# Designing a minibinder for GTPase IMAP family member 9-like

The surface this binder covers is built around an exposed beta strand, with aromatic side chains along it and charged residues on the loops and helices nearby. It belongs to GTPase IMAP family member 9-like, from the clam family Veneridae.

Target sequence: MSNYVRKIIVVGENGNGKSLTCNTLLGKEIFDGSRRSRTAGCETCYLHTRSVKLWVVDSPGMFEPVSVLAERALEIQNAVKECKDPHAFLIVFKADSRTDERNTNTIEMLRLIFGEVFFKHAIVVVTNAAKFKSDADFQSYRKQGKMSQIVDLCQGRIVRLENKDVTPQKKREMIDKVFALVDNVSRMGNFCYENKELHCHREMLEYHLKHVAANMPVNNQIEEMKRCLRENLQENGSDSGYYEVAKRH

The starting minibinder, 66 residues long: MYVLVIKSRGGPRVVVFLDPDEVDDLDDDELDEYLEEILEEFYDLDDPEDAEIVERIKEAFKRSRR

Modelled complex:
Amino acid sequence: MSNYVRKIIVVGENGNGKSLTCNTLLGKEIFDGSRRSRTAGCETCYLHTRSVKLWVVDSPGMFEPVSVLAERALEIQNAVKECKDPHAFLIVFKADSRTDERNTNTIEMLRLIFGEVFFKHAIVVVTNAAKFKSDADFQSYRKQGKMSQIVDLCQGRIVRLENKDVTPQKKREMIDKVFALVDNVSRMGNFCYENKELHCHREMLEYHLKHVAANMPVNNQIEEMKRCLRENLQENGSDSGYYEVAKRH
Amino acid sequence: MYVLVIKSRGGPRVVVFLDPDEVDDLDDDELDEYLEEILEEFYDLDDPEDAEIVERIKEAFKRSRR
């Protein structure tokens, strides 16, 4: 049994079961996902038992209800201030139909918030798993469209969860699968997320918040943030060769 | 399960869950050490304001356990 503190940040769109996923991991009904769609900030829970030490950050839902994406992005980025040196990120998707555009925007925003290194610590969590009639149905889902690309970014790390109406045994089995992935990606707690250029990401988000019109379409805001980040990395990369190599990995 | 709700100055609101099996057999000195180990993740024990808050949390916890 692992005895290190598992540090997990949970991200994703509101309504995808992010707070329910946190509650499942904790075995407690702590987070209320309905109020998080409009509230600021992350919520943090620390569970300390003989068998489990778990630090979970439930981040604000992405995209809603803000007109300036950088505002929400800054709140989500604050998760690494609340839970320093996190081991893993859970990217929560719902099994329901979603457009590839929304999935693309989610991934691009996470890249803008946390950097490419984020995906070395990321695990895809698919909620509402009762929708899958069989394992073959789930395997088909993960191989289709943008989901296939997202799973590849996470190096094949994906798990399905049903957060409602499950037996305690089934719940423990799902928790064990998530913890096994967290333990693998964190190398049993010895490999934590780090982005040495995170200040560049934050400066870009702060600039965008102050200077981008609130009525700009989502895709345009994303493209402006990408441009601003690229420029900021060039200006603040005094060791430009090193930063360019880290960005490619 | 014991529950603490804490908020450090400038930090997050944290809900802390503690297992009675780890806590109920501790005497007061052992409990102080146990709680301080957990709370120093959220508070700076060398800061007089934080140290006062930590002492208040420890005393409140001891009262709730009794």
């Amino acid at each position: 049994m692992s005895n290190y503190v598992r540090k997990i940040i949970v991200v994703g769109e509101n309504g995808n079961g992010k707070s329910l996923t946190c509650n499942t991991l904790l075995g407690k009904e702590i987070f209320d996902g309905s109020r998080r769609s409009r509230t600021a900030g992350c919520e943090t829970c620390y569970l300390h038992t003989r068998s489990v030490k778990l630090w979970v950050v439930d981040s604000p839902g992405m995209f809603e209800p803000v007109s300036v994406l950088a505002e929400r992005a800054l709140e989500i980025q604050n998760a690494v201030k609340e839970c320093k040196d996190p081991h893993a990120f859970l990217i929560v998707f719902k099994a329901d139909s979603r457009t590839d555009e929304r999935n693309t925007n989610t991934i691009e925003m996470l890249r803008l918030i946390f950097g490419e290194v984020f995906f070395k610590h990321a695990i895809v969590v698919v909620t509402n798993a009762a929708k899958f009639k069989s394992d073959a149905d789930f395997q088909s889902y993960r191989k289709q469209g943008k989901m296939s690309q997202i799973v590849d970014l996470c190096q094949g790390r994906i798990v399905r969860l049903e957060n409602k109406d499950v037996t305690p045994q089934k719940k423990r089995e799902m928790i064990d699968k998530v913890f096994a992935l967290v333990d693998n990606v964190s190398r049993m707690g010895n490999f934590c997320y780090e982005n040495k250029e995170l200040h560049c990401h934050r400066e870009m988000l702060e600039y965008h918040l102050k200077h981008v019109a609130a009525n700009m379409p989502v895709n345009n805001q994303i493209e402006e943030m990408k441009r601003c980040l690229r420029e900021n990395l060039q200006e603040n990369g005094s060791d430009s060769g090193y930063y360019e190599v880290a960005k490619r990995h | 399960m014991y529950v603490l709700v804490i908020k450090s100055r400038g930090g997050p609101r944290v809900v802390v869950f503690l297992d009675p099996d780890e806590v109920d057999d501790l005497d007061d000195d052992e409990l102080d050490e146990y709680l301080e180990e957990i709370l120093e993740e959220f508070y700076d024990l060398d800061d007089p304001e934080d140290a006062e808050i930590v002492e208040r949390i420890k005393e409140a916890f001891k009262r709730s356990r009794r």

The binder's second strand pairs with target residues T44, Y46 and H48 through backbone hydrogen bonds, while its helices reach target R50 and W55. Every structure here is predicted, and every binding verdict is computed from those models rather than measured. Each step alters the current lead, meaning the best design so far.

1. Binder M1 rests against target K28, and binder V14 against target T44. Does M1V+V14E give the target a stronger predicted partner than the starting design? No, a weaker one. The model can no longer place the binder with confidence. A charge on the pairing strand may be responsible, but the two substitutions cannot be judged separately.

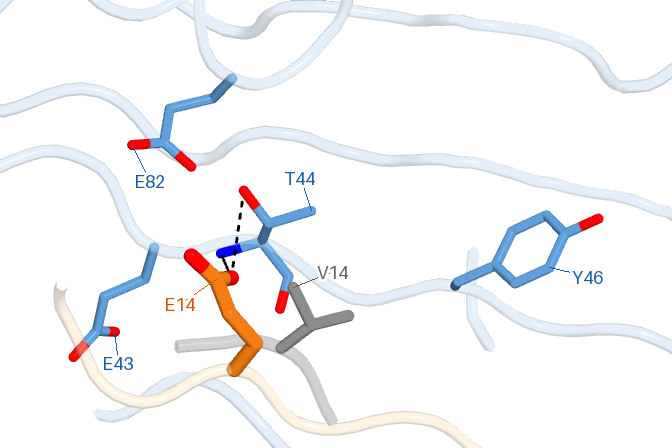
V14E near target E43, T44, Y46 and E82, with the old side chain gray, the new one orange and target residues blue. Dashes in these pictures mark polar contacts in a single prediction; the text counts only contacts that most of the models share.

2. Binder P12, on the pairing strand, lies against target E82. Does the P12S variant outperform the current lead at predicted binding? Yes, it does, and it becomes the lead. Serine keeps the contact and adds a hydrogen bond to E82, which proline cannot donate. That probably helps, as may a new hydrogen bond between binder Y34 and target H48.

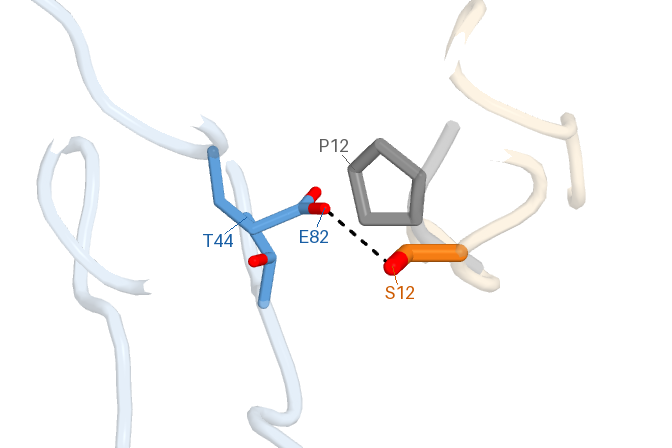
P12S beside target T44 and E82.

3. In the binder's first helix, E22 hydrogen-bonds to target H48 and touches T49 and R50. Suppose E22S were present: would predicted binding be poorer? No, about as good as before, and the lead stays. Serine only grazes those residues, suggesting that the glutamate's contacts are dispensable.

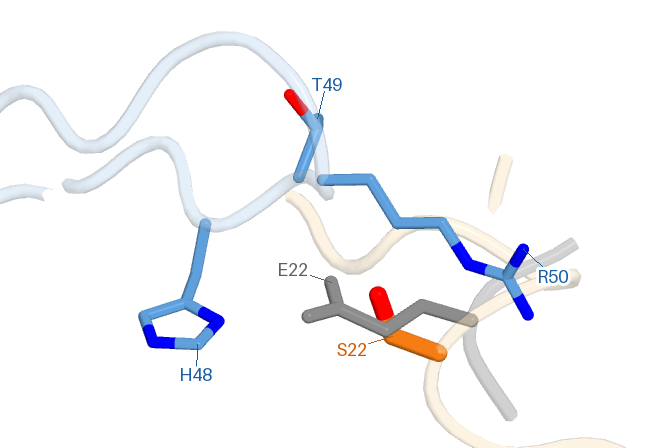
E22S with target H48, T49 and R50.

4. Binder F17, on the pairing strand, nestles among target K28, I30, C45 and L47. Would the F17W variant be expected to bind better or worse? Worse than the current lead. Tryptophan loses C45, and target H48 loses its hydrogen bonds to binder D19, E22 and Y34. The larger ring may fit poorly and shift its neighbours.

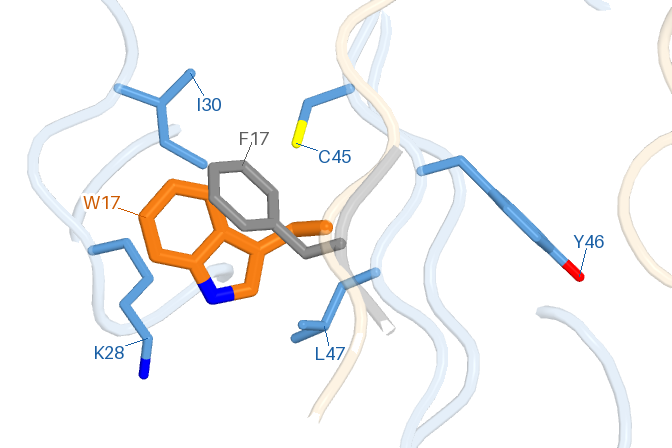
F17W among target K28, I30, C45, Y46 and L47.

5. Y34, in the binder's second helix, leans on target H48 and hydrogen-bonds to it. What's the verdict on Y34R? Unfavorable: weaker predicted binding. Arginine hardly reaches H48, although binder L18 and E22 now press against it. A flexible, charged chain seems a poor replacement for tyrosine's ring and hydroxyl.

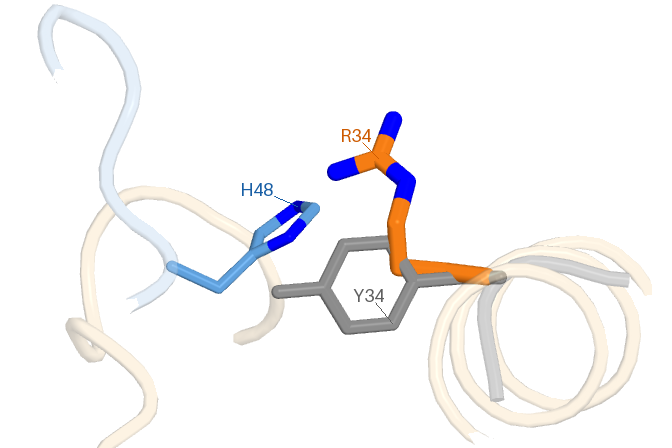
Y34R next to target H48.

6. S8, on the binder's first strand, hydrogen-bonds to target E82. Does S8N make a stronger predicted partner? No, an equivalent one, so it is not adopted here. Asparagine bonds to both the side chain and backbone of E82, but binder E22 and Y34 lose their hydrogen bonds to target H48. Gain and loss may cancel.

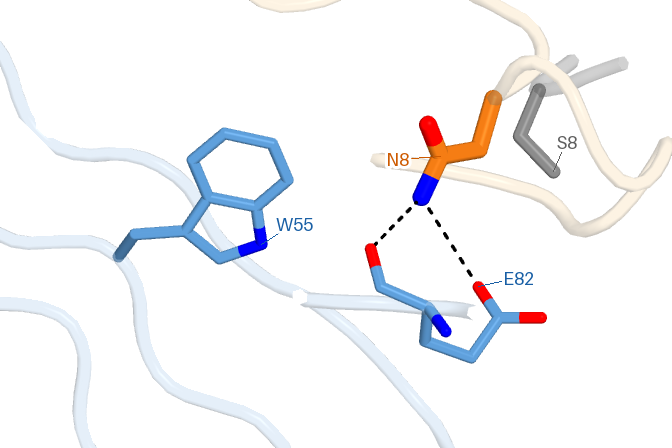
S8N with target W55 and E82.

7. Binder S12 bonds to target E82, while binder F17 covers the patch around target I30 and L47. Does S12R+F17H outperform the current lead at predicted binding? No, it underperforms, and no reliable arrangement of the complex emerges. Either losing the small hydroxyl or putting a polar ring on a greasy patch could be the cause.

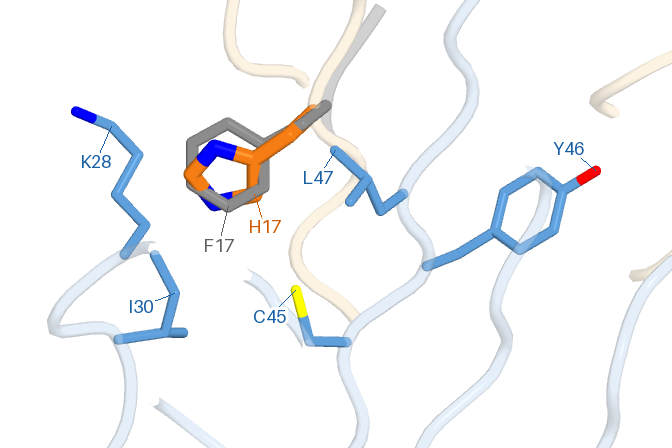
F17H among target K28, I30, C45, Y46 and L47.

8. Binder E22 still contacts target H48, T49 and R50. With E22Q in place, would modelled binding suffer? No, it is much as before, and glutamate stays. Glutamine keeps the H48 hydrogen bond and the T49 contact but lets go of R50, so a negative charge appears unnecessary here.

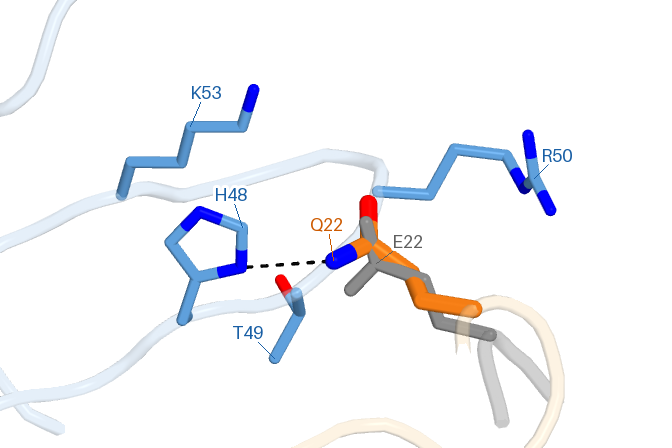
E22Q near target H48, T49, R50 and K53.

9. G10 sits in a binder loop and makes no lasting contact with the target. Would G10Y be predicted to bind better or worse? Better, and it is carried forward. The tyrosine lies against target K81 and E82, probably extending the interface onto a helix surface that glycine had no side chain to reach.

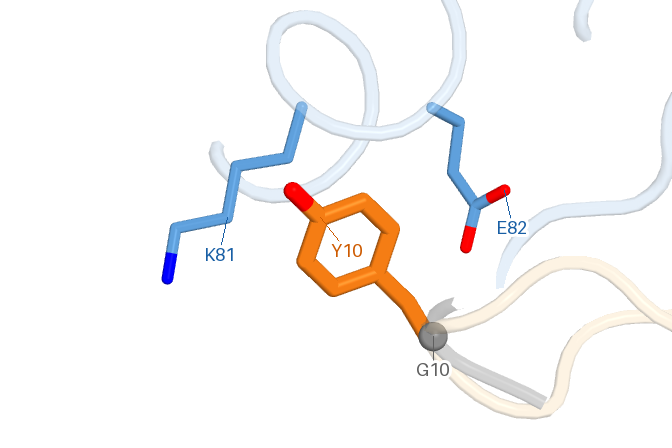
G10Y beside target K81 and E82.

10. Binder S8 hydrogen-bonds to target E82 in the new lead too. What's the verdict on S8Y? Unfavorable: computed binding weakens. The ring touches target W55 and E82, but the hydrogen bond goes. Binder Y10 also leaves E82, and binder R13 and D19 lose backbone bonds to target T44 and H48, respectively. The extra bulk may pry the strands apart.

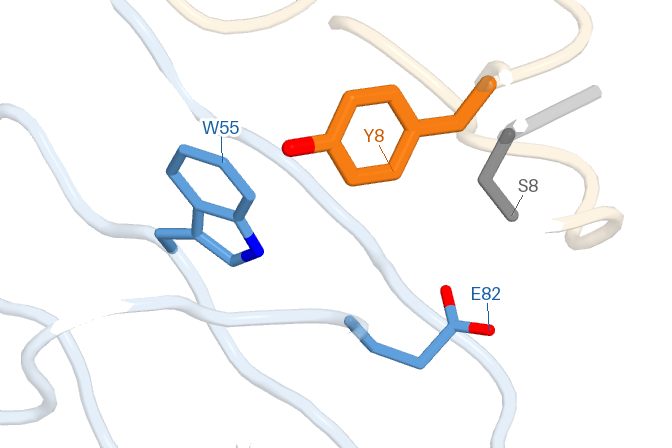
S8Y with target W55 and E82.

11. L18, on the binder's pairing strand, only brushes target H48. Does L18A give the target a stronger predicted partner? No, a far weaker one. Alanine brushes H48 too, but binder D19 and E22 lose their hydrogen bonds to it, with E22 gaining one to the target R50 backbone. Direct contacts do not explain so large a drop; leucine may support the binder's own fold.

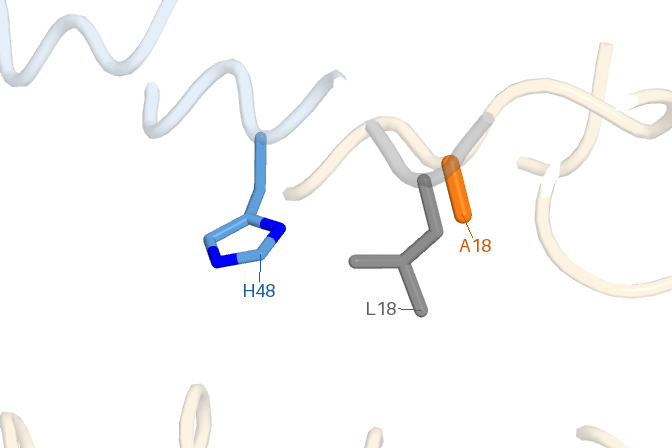
L18A next to target H48.

12. The binder's first residue, M1, touches target K28. Does M1L outperform the current lead at modelled binding? No, they perform alike, and methionine remains. Leucine merely skims target K28, L47 and T49, which suggests that close packing at this chain end matters little.

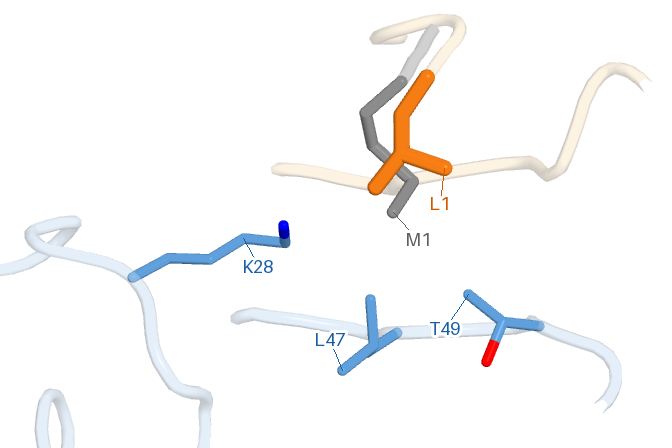
M1L near target K28, L47 and T49.

13. E41, in the binder's second helix, rests on target W55. Suppose E41N were present: would predicted binding be poorer? No, better, and this variant takes the lead. Asparagine still rests on W55, while binder M1 slips off target K28. The contacts offer no clear explanation, though a shorter, neutral side chain may sit more comfortably beside the aromatic ring.

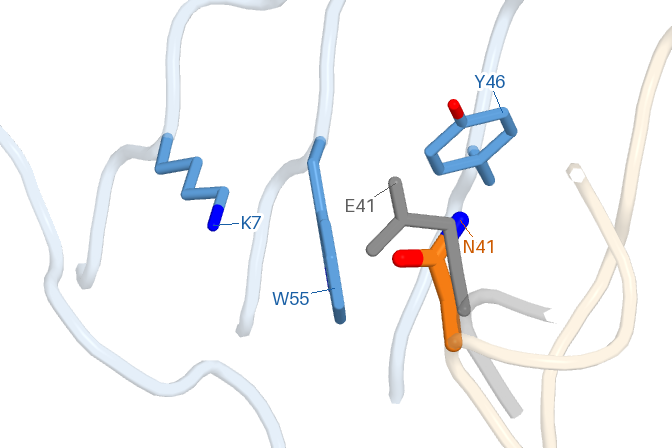
E41N with target K7, Y46 and W55.

14. Binder I38, in the same helix, sits against target Y46 and H48. Would I38E bind better or worse in the model? Worse than the current lead. Glutamate hydrogen-bonds to both residues, and binder S12 gains a bond to the target C42 backbone, but binder E22 loses its H48 bond and T49 contact. Burying a charge probably costs more than the new bonds repay.

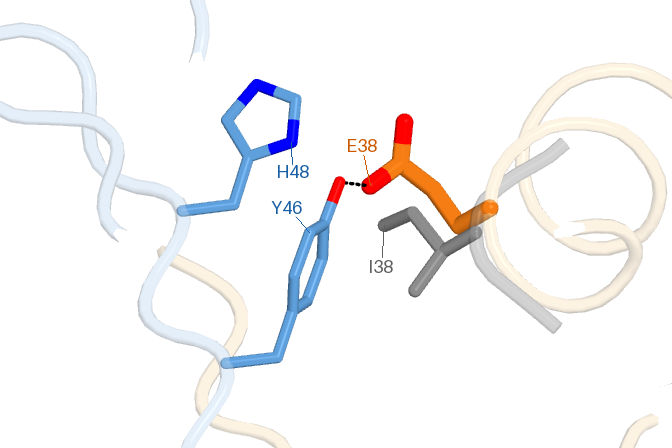
I38E beside target Y46 and H48.

15. Just past the pairing strand, binder D19 makes a backbone bond with target H48 and touches T49. What's the verdict on D19H? Unfavorable: weaker binding is predicted. Histidine keeps both contacts, leaving the cause unclear. Binder E22 trades its H48 hydrogen bond for packing there and a bond to the target R50 backbone, hinting at a shifted first helix.

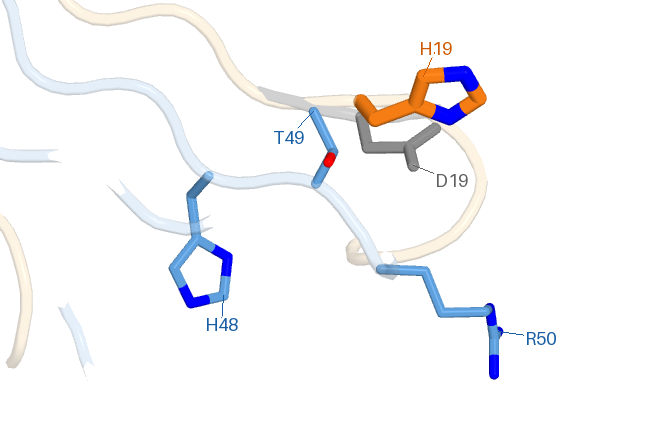
D19H near target H48, T49 and R50.

16. Binder S8 still bonds to target E82, in a lead that now includes Y10 and N41. Does S8N make a stronger predicted partner in this setting? Yes, a stronger one, and it is kept. Asparagine also bonds to E82, so the contacts show no obvious gain. Unlike in step 6, however, no bonds to target H48 are lost, which may let a benefit of the amide show.

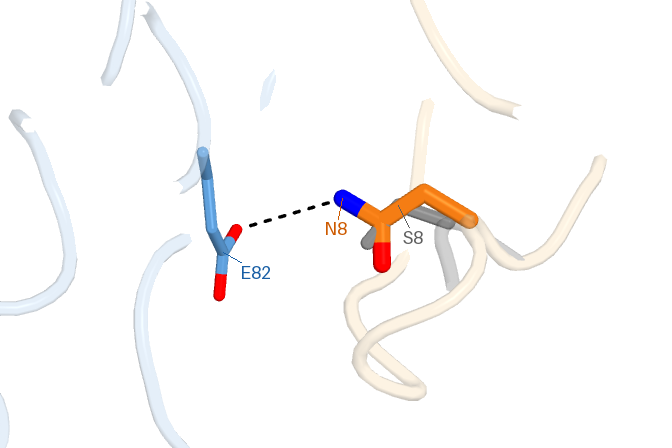
S8N next to target E82.

17. V3, on the binder's first strand, has no consistent target contact, while binder F17 touches target K28, I30, C45 and L47. Does V3R+F17L outperform the current lead at predicted binding? Yes, and both substitutions are carried forward. Leucine keeps the strand pairing and all of those contacts except K28, and arginine grazes K28 and I30. A compact hydrophobic residue may suit the patch, but neither substitution is tested alone.

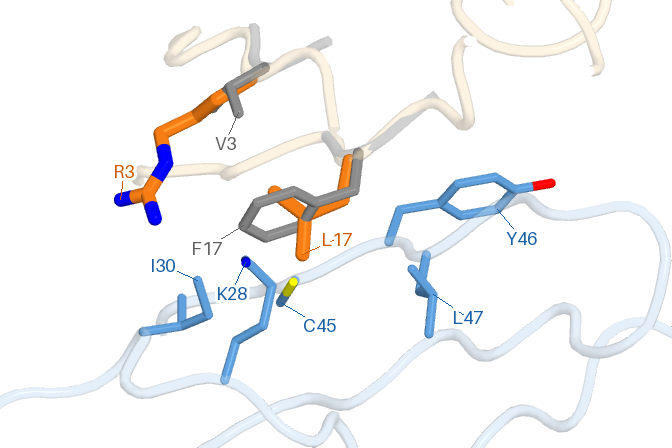
F17L and V3R among target K28, I30, C45, Y46 and L47.

18. Binder E22 bonds to target H48 and lies against T49 and R50. With E22W in place, would predicted binding be poorer? No, about as good as before, so the lead is unchanged. Tryptophan keeps only R50, and binder I38 loses touch with H48. A new salt bridge from binder D25 to R50 and a contact from binder M1 to T49 may compensate.

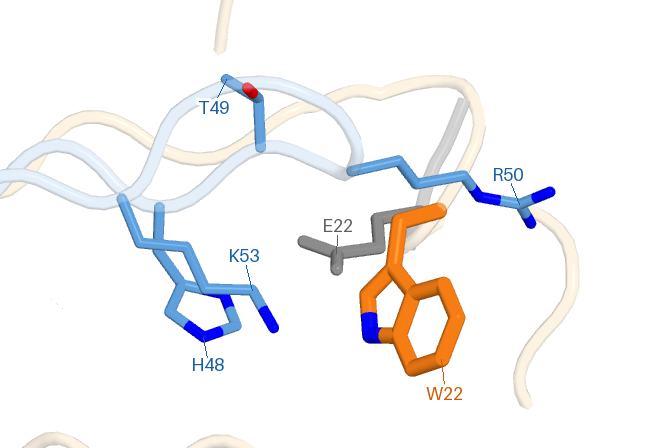
E22W near target H48, T49, R50 and K53.

The best design overall comes from step 17 and carries V3R+S8N+G10Y+P12S+F17L+E41N. It is predicted to bind far better than the starting design, and its interface is modelled with confidence.

Final sequence: MYRLVIKNRYGSRVVVLLDPDEVDDLDDDELDEYLEEILENFYDLDDPEDAEIVERIKEAFKRSRR

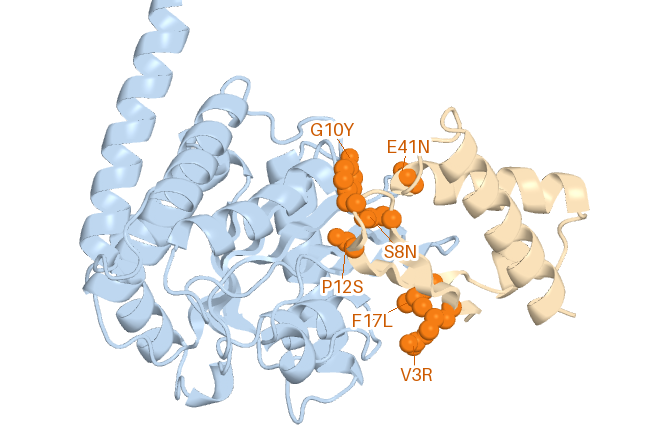
The final complex, with the target pale blue, the binder pale orange and side chains that differ from the start as orange spheres.

What does this target want from a binder? The predictions favor a strand that pairs with target T44, Y46 and H48, here through the backbones of binder R13, V15, L17 and D19. Binder position 17 suits leucine or phenylalanine against target I30, C45 and L47, with leucine tested only alongside R3. Binder L18 and D19 are worth keeping, even though their direct contacts do not reveal why.

Beside that strand, the models favor binder Y34 against target H48, hydrophobic I38 against target Y46 and H48, and neutral N41 against target W55. Around target E82, they prefer small hydrogen-bond donors at binder positions 8 and 12, with a tyrosine at 10 that also covers target K81. Binder position 22 tolerates very different side chains, and position 1 accepts leucine.

The predictions argue against bulky replacements in the binder, such as tyrosine at 8 or tryptophan at 17, and against arginine at 34, glutamate at 38 or histidine at 19. The pairs M1V+V14E and S12R+F17H, each of which adds a charge to the pairing strand, are also best avoided. The largest predicted loss comes from trimming L18 to alanine, so a residue that scarcely meets the target should not be assumed expendable.